Student: The target is a phage tail assembly protein, with this sequence: MTTIKKLPSWLELTEEGATITLRKAVEINQIKVNRLSLRAPTVKDVQQATVQSGGDAEKRELILFASLTQAGDKDIAGMTVVDYNRLQAGYFRLVEDDEPYPYND

The starting minibinder is: SIEEIRRKLEEVSKNFDEKSKRLIEEFIEAVERGEELRAIMLEFDIKGKLVYMGYLKEKPEVVKLLREALQ

A model of the two together, with the target as the first chain:
């Protein structure tokens, strides 16, 4: 059975990336915003975050999201947990393949 | 050991939806094959999916298990 996925009201997907509506405005680059946009990540983005974090998974995630949103990692760390969860879920939907791979292992 | 982590991941995820279970299996396979970059990218995908589905509230230990597999 194929499940048709509905987007939450706070998530918008485009070909250029994902836009997350925040429940609480946050200061990004000294500007208070109530929306964040993530560009589509590349393999290089993940590699660079890994190097910069020294392999620490929590730092890697903050560095990656900061890069994708054109923010500072301190800016991302200032988000509420609810809004950070929206960012994580939006990242998932942004990188999810639209077509399932065939079941051929 | 990766075998012990696999068993723990399978146990904590046994009631997840089929797509989430498949992502976790793909992650384990990537780790077992030494595909470090693929495993890291799958960790990001899985964490976001589990937040999206609401599973992390019930099974927060999944994140720790994913990190242990990558060490």
């Amino acid at each position: 059975m194929t499940t048709i996925k509905k987007l939450p009201s706070w998530l918008e997907l485009t070909e250029e990336g994902a836009t997350i509506t925040l429940r609480k405005a946050v200061e990004i680059n000294q500007i208070k915003v109530n929306r964040l946009s993530l560009r589509a990540p590349t393999v290089k983005d993940v590699q660079q975050a890994t190097v910069q974090s020294g392999g620490d998974a929590e730092k890697r995630e903050l560095i990656l999201f900061a890069s994708l949103t054109q923010a500072g990692d301190k800016d991302i760390a200032g988000m509420t947990v609810v809004d950070y969860n929206r960012l994580q879920a939006g990242y998932f939907r942004l990188v999810e393949d639209d077509e399932p791979y065939p079941y051929n292992d | 050991s990766i075998e012990e982590i696999r068993r723990k991941l399978e146990e904590v995820s046994k009631n997840f939806d089929e797509k989430s279970k498949r992502l976790i299996e793909e992650f384990i396979e990537a780790v077992e094959r030494g595909e470090e970059l693929r495993a890291i990218m799958l960790e990001f995908d899985i964490k976001g999916k589990l937040v999206y589905m609401g599973y992390l509230k019930e099974k927060p230990e999944v994140v720790k298990l994913l990190r242990e597999a990558l060490q």

Tutor: All the structures and binding effects discussed here are computed predictions, not laboratory measurements.

Student: The first trial is p.Phe44Tyr. Binder Phe44, in helix 3, rests against target Arg60, Glu61, Leu64 and Tyr91. Can the variant out-bind the starting design, our baseline?

Tutor: No, it is predicted to fall short, and it has no reliable placement on the target. The added hydroxyl may be hard to accommodate in a partly hydrophobic site.

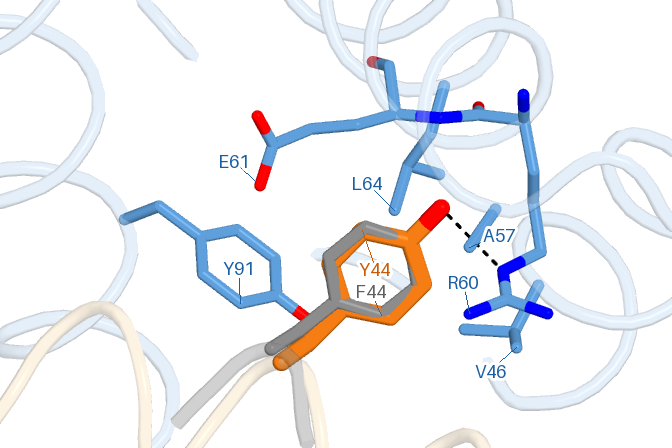
The p.Phe44Tyr site, with the old side chain gray, the new one orange, and target residues including Arg60, Glu61, Leu64 and Tyr91 blue. Only one of the repeated predictions is pictured each time, with dashes for its possible hydrogen bonds; the text goes by what most predictions agree on, which may be fewer bonds.

Student: Consider p.Lys19Tyr, in binder helix 2, where the lysine has no consistent target contact. Does it raise, lower, or preserve binding?

Tutor: It roughly preserves predicted binding. The tyrosine only grazes target Glu96 and Tyr101, probably too lightly to matter, and is not kept.

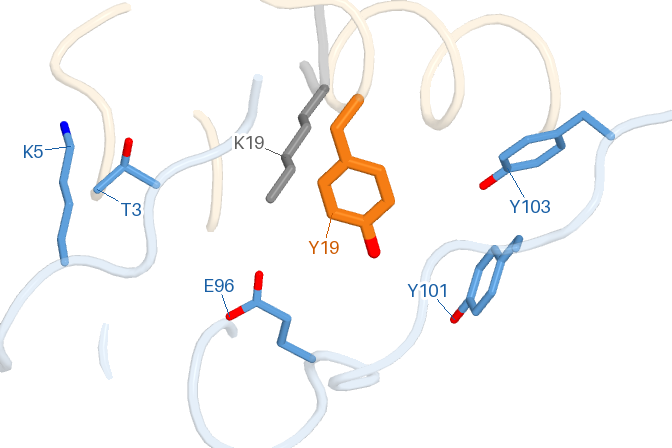
The p.Lys19Tyr site with target Lys5, Glu96 and Tyr101.

Student: Binder Met41, in helix 3, lies against target Val46. Would p.Met41Gln make the binder better?

Tutor: Probably not; it looks worse, and its bound position is uncertain. A polar amide is presumably a poorer partner for valine than methionine's hydrophobic side chain.

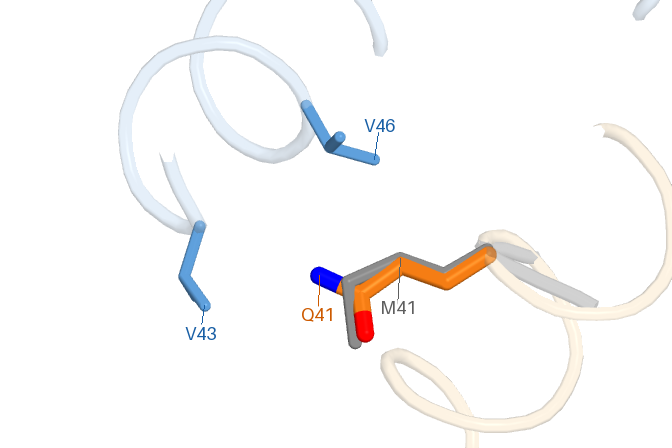
The p.Met41Gln variant overlaid on the baseline pose, with target Val43 and Val46.

Student: Also in helix 3, binder Tyr52 contacts target Pro8, Ala89, Phe92 and Arg93, and hydrogen-bonds to Arg93 and the Lys6 backbone. Is the interaction likely to be reinforced by p.Met41Tyr + p.Tyr52Phe, which also replaces the methionine beside target Val46?

Tutor: No, likely undermined, with no dependable binding arrangement. A rigid ring may fit poorly at 41, or the hydroxyl may be missed at 52, but the effects cannot be separated.

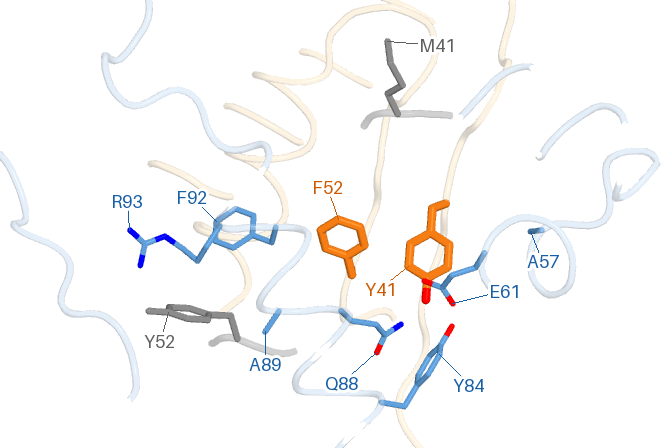
The p.Met41Tyr + p.Tyr52Phe variant overlaid on the baseline pose, with target residues including Ala89, Phe92 and Arg93.

Student: Binder Lys49, in helix 3, leans on target Phe92. Can the p.Lys49Arg variant out-bind the baseline?

Tutor: No, it ties in the prediction, though its placement is uncertain. Both side chains are long and positive, so either might lie along an aromatic ring. Lysine stays.

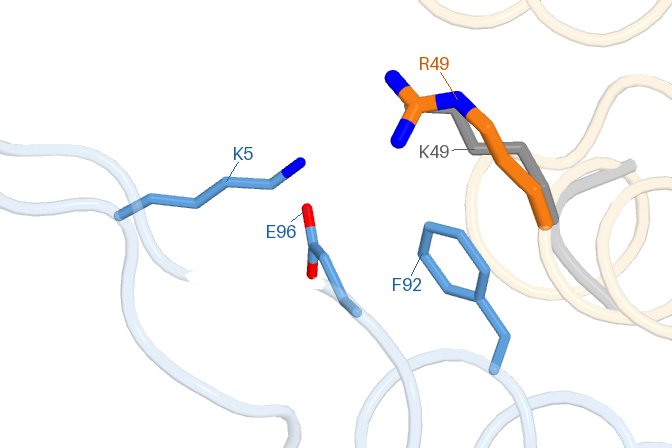
The p.Lys49Arg site with target Lys5, Phe92 and Glu96.

Student: Consider p.Glu43Ile. Binder Glu43, in helix 3, forms a salt bridge with target Arg60. Does the edit raise, lower, or preserve binding?

Tutor: It lowers predicted binding, and no clear pose emerges. Isoleucine cannot pair with the arginine's charge, which plausibly explains the loss.

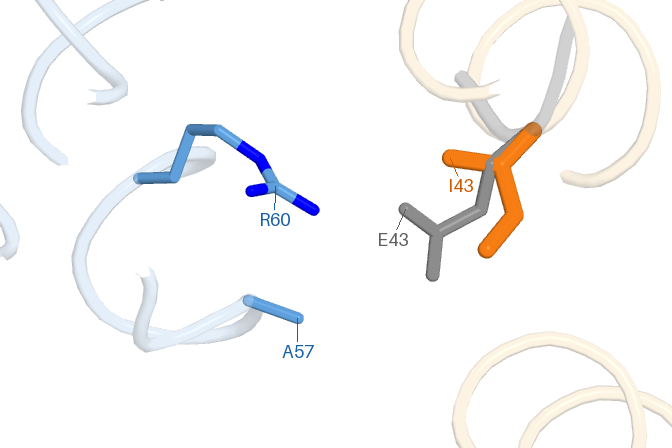
The p.Glu43Ile variant overlaid on the baseline pose, with target Ala57 and Arg60.

Student: Binder Leu37, in helix 3, sits against target Val43, Val46 and Gln47. Would p.Leu37Ile improve the binder?

Tutor: Probably not; it looks worse, and cannot be placed with confidence. Isoleucine is also hydrophobic but branches nearer the backbone, suggesting that shape matters here.

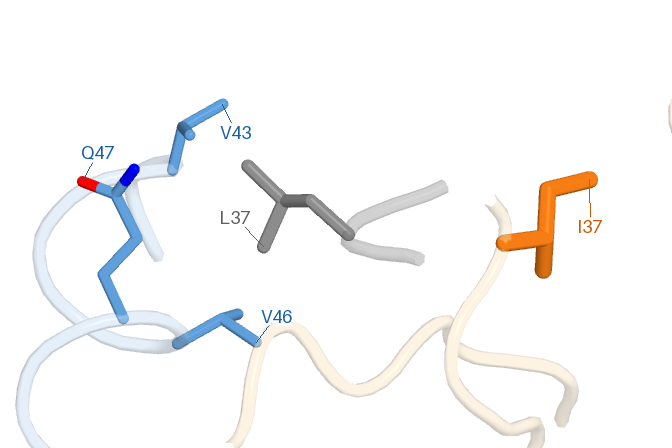
The p.Leu37Ile variant overlaid on the baseline pose, with target Val43, Val46 and Gln47.

Student: In helix 4, binder Arg67 touches target Ala57 and forms a salt bridge with Glu58. Is p.Arg67Glu likely to reinforce the interaction?

Tutor: No, it likely undermines it. The bound geometry is unresolved, but reversing the charge would be expected to turn attraction to target Glu58 into repulsion.

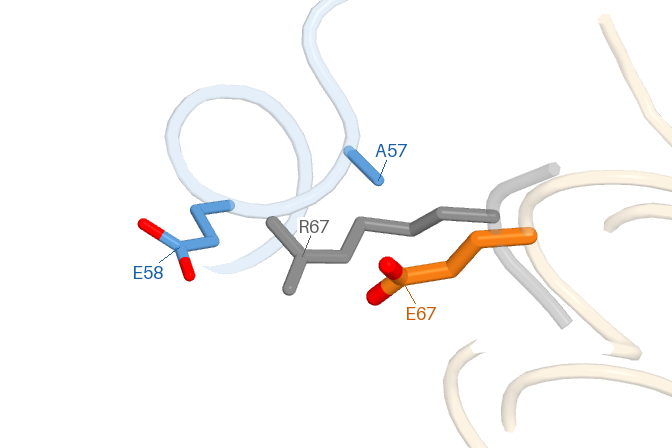
The p.Arg67Glu site with target Ala57 and Glu58.

Student: Back to binder Tyr52, with its hydrogen bonds and its packing around target Phe92 and Arg93. Can the p.Tyr52Asp variant out-bind the baseline?

Tutor: No, its computed binding falls short, without a trustworthy pose. Aspartate could in principle pair with target Arg93, but may be too short to do so or to replace the ring's packing.

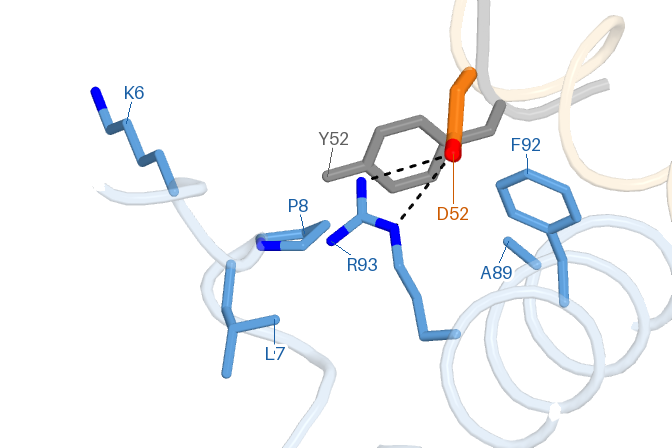
The p.Tyr52Asp site with target Lys6, Pro8, Ala89, Phe92 and Arg93.

Student: Consider p.Asp45Ser. Binder Asp45, in helix 3, only brushes target Tyr91, Phe92 and Val95. Does binding rise, fall, or hold?

Tutor: It rises in the prediction, and this variant becomes the baseline. Serine brushes the same residues, so the contacts do not explain the gain. Perhaps a small neutral group is easier than a charge to shield from water beside this hydrophobic patch.

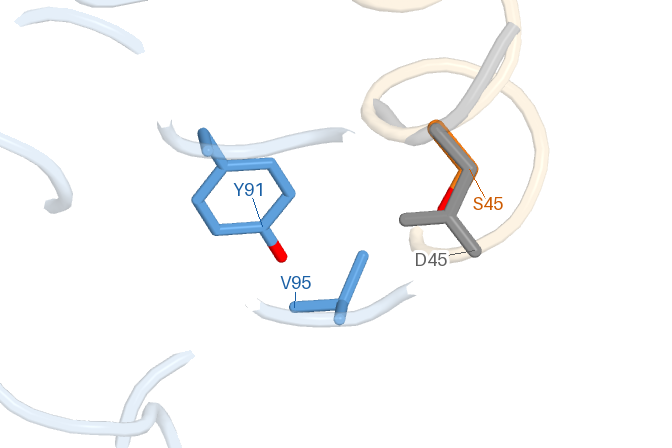
The p.Asp45Ser site with target Tyr91 and Val95.

Student: Would p.Tyr52Lys, replacing the binder's ring beside target Phe92 and Arg93, make this baseline better?

Tutor: Probably not; it looks far worse, with no credible docking position. Lysine gives up the ring and would bring a positive charge near target Arg93, a likely source of repulsion.

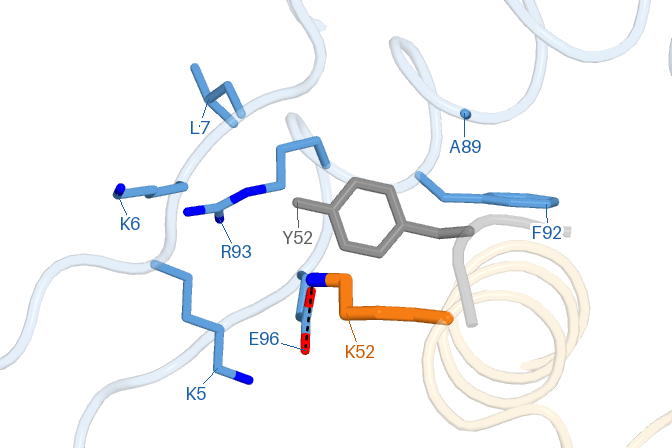
The p.Tyr52Lys site with target Lys6, Ala89, Phe92 and Arg93.

Student: Is the interaction likely to be reinforced by p.Phe44Asp, where the binder's ring meets target Arg60, Glu61, Leu64 and Tyr91?

Tutor: No, likely severely undermined, and the pose is in doubt. Aspartate probably sacrifices hydrophobic packing while putting a negative charge close to target Glu61.

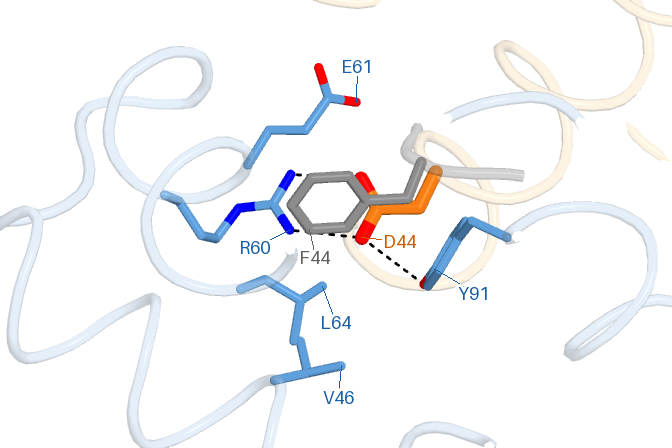
The p.Phe44Asp site with target Arg60, Glu61, Leu64 and Tyr91.

Student: Can p.Leu37Ser, replacing the binder's leucine against target Val43, Val46 and Gln47, beat the baseline?

Tutor: No, it is predicted to fall short, and its position on the target is unclear. Small, polar serine probably cannot cover those valines as leucine does.

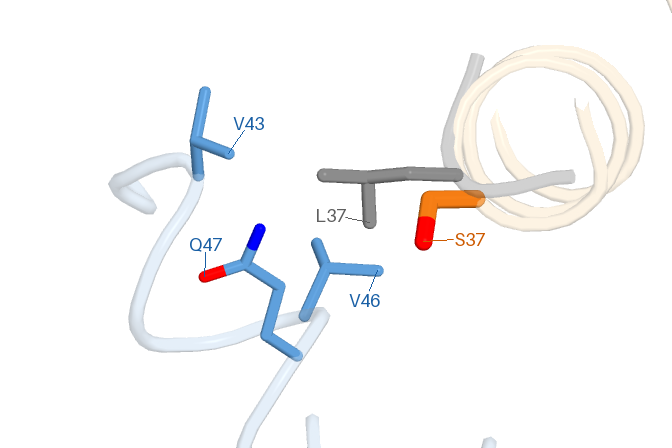
The p.Leu37Ser site with target Val43, Val46 and Gln47.

Student: Consider p.Lys47Pro. Binder Lys47, in helix 3, makes a salt bridge with target Glu61. Does the edit raise, lower, or preserve binding?

Tutor: It raises predicted binding greatly, and joins p.Asp45Ser in the baseline. Proline loses the bridge and only skims target Glu61 and Gln88, but contacts shift elsewhere. Binder Phe44 now reaches target Val46, and binder Lys59 hydrogen-bonds to target Asn85 and Gln88. Meanwhile, binder Leu37 leaves target Gln47, and binder Tyr52 leaves target Ala89. Proline often bends or interrupts helices, so it may reshape helix 3 and change how the binder sits.

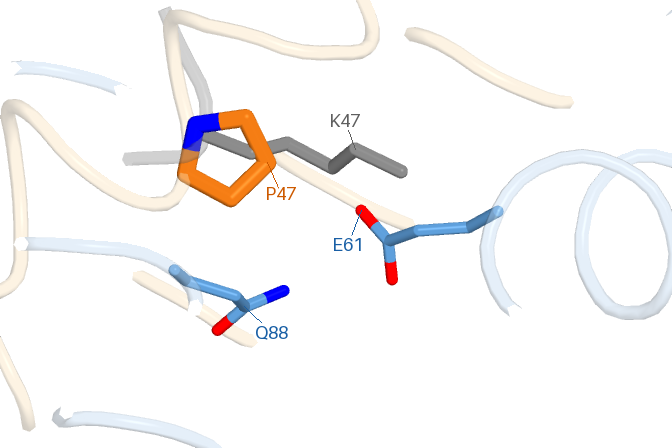
The p.Lys47Pro site with target Glu61 and Gln88.

Student: Binder Val51, in helix 3, now nestles against target Asn85 and Ala89. Would p.Val51Leu make the binder better?

Tutor: Probably not; it looks worse. Leucine keeps target Asn85 but trades Ala89 for Gln88, while binder Ile40 gains contact with target Thr50. The more compact valine may fit better against this target helix, and it stays.

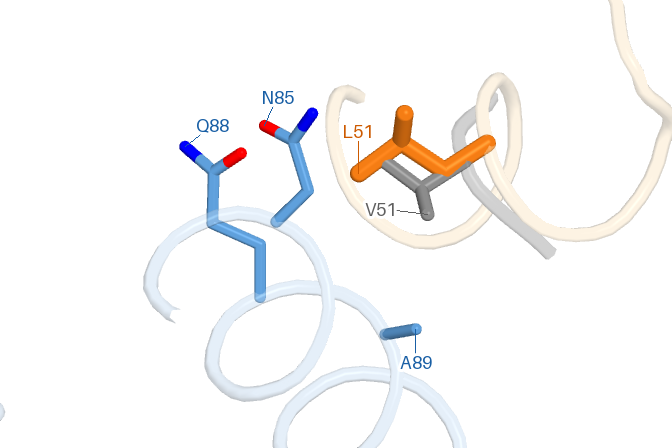
The p.Val51Leu site with target Asn85, Gln88 and Ala89.

Student: In this baseline, binder Tyr52 contacts target Pro8, Phe92 and Arg93, with a hydrogen bond to Arg93. Is p.Tyr52Glu likely to reinforce the interaction?

Tutor: Yes, likely reinforced, and the edit is carried forward. Glutamate gives up target Pro8 but still lies against Phe92 and forms a salt bridge with Arg93. Binder Leu23, in helix 2, also comes to rest on target Phe92. Glutamate plausibly offers the complementary charge that lysine lacks and more reach than aspartate. However, the aspartate variant is built on an earlier baseline, so length may not be the whole difference.

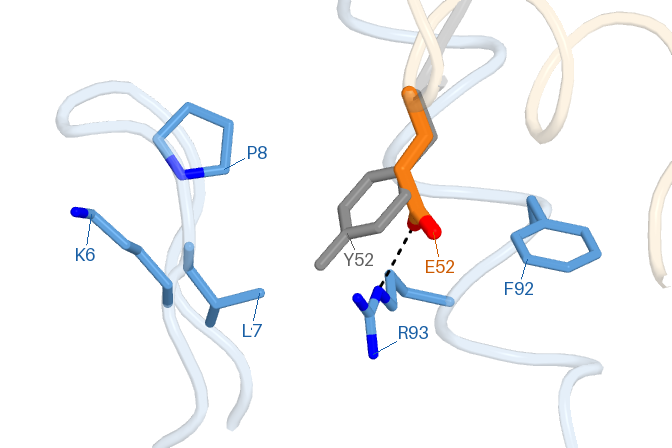
The p.Tyr52Glu site with target Pro8, Phe92 and Arg93.

Student: Binder Leu70, at the end of helix 4, scarcely reaches target Arg60. Can the p.Leu70Pro variant out-bind the baseline?

Tutor: No, the prediction is a tie, so the edit is not kept. Proline makes no lasting target contact, and so near the chain's end it probably has little helix to disturb.

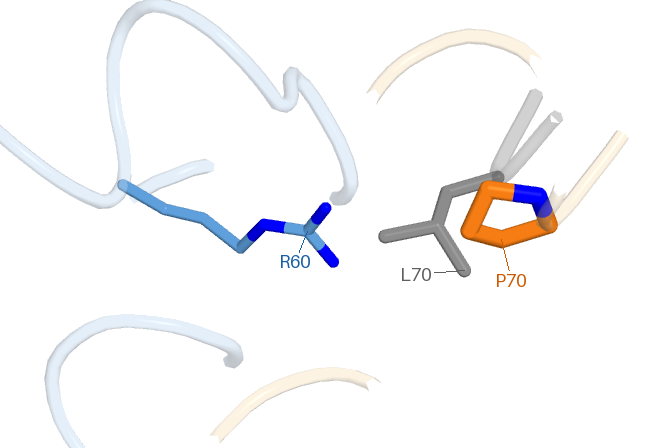
The p.Leu70Pro site with target Arg60.

Student: Consider p.Phe44Leu + p.Leu70Ser. Binder Phe44 now contacts target Val46, Arg60, Glu61, Leu64 and Tyr91, while binder Leu70 grazes target Arg60. Does the pair raise, lower, or preserve binding?

Tutor: It raises predicted binding, and both edits are kept. Binder Leu44 retains the ring's partners except Arg60, binder Ser70 has no persistent contact, and binder Arg67 loses a salt bridge with target Glu61. Leucine may fill the hydrophobic site more comfortably, without the polar groups of tyrosine or aspartate. Neither edit appears alone, though, so neither can take the credit.

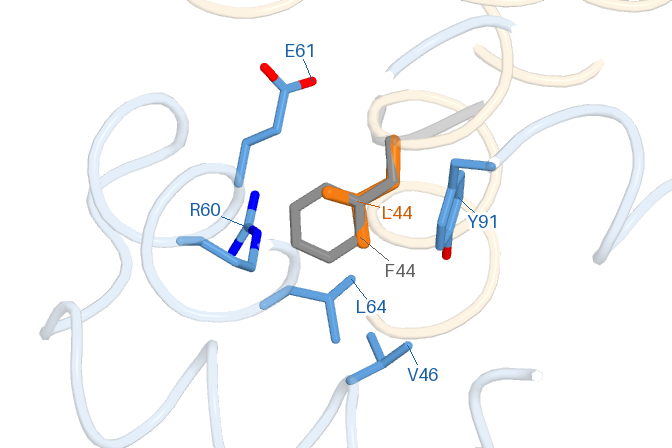
The p.Phe44Leu site with target Val46, Arg60, Glu61, Leu64 and Tyr91.

Student: Which design ranks highest overall?

Tutor: The one carrying p.Phe44Leu + p.Asp45Ser + p.Lys47Pro + p.Tyr52Glu + p.Leu70Ser. It is predicted to bind far better than the start, with a confidently modelled interface. Its sequence is: SIEEIRRKLEEVSKNFDEKSKRLIEEFIEAVERGEELRAIMLELSIPGKLVEMGYLKEKPEVVKLLREASQ

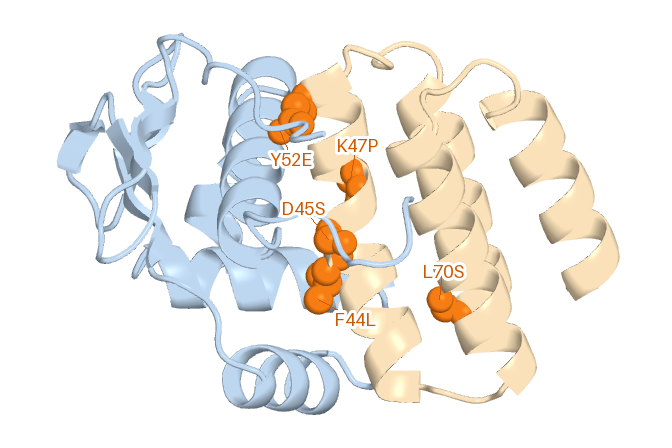
The whole final complex, with the target pale blue, the binder pale orange, and side chains that differ from the start as orange spheres.

Student: What does this target want from a binder?

Tutor: The predictions favor hydrophobic packing flanked by complementary charges. Binder position 44 suits a nonpolar side chain such as leucine against target Val46, Glu61, Leu64 and Tyr91, and position 51 suits compact valine against target Asn85 and Ala89. Binder Ile40 rests on target Arg60, while binder Leu23, Lys49 and Glu52 gather around target Phe92.

The favored salt bridges join binder Glu43, Glu52 and Arg67 to target Arg60, Arg93 and Glu58, respectively, and binder Lys59 adds hydrogen bonds to target Asn85 and Gln88. The predictions also favor small, neutral serine at binder position 45 and especially proline at 47, although both make little direct contact.

On the binder, they argue against polar groups at 44, lysine or aspartate at 52, leucine at 51, and removing the charge at 43 or reversing it at 67. They also favor keeping Leu37 and Met41: neither is among the final design's main contacts, but every variant replacing them on earlier baselines ranks lower.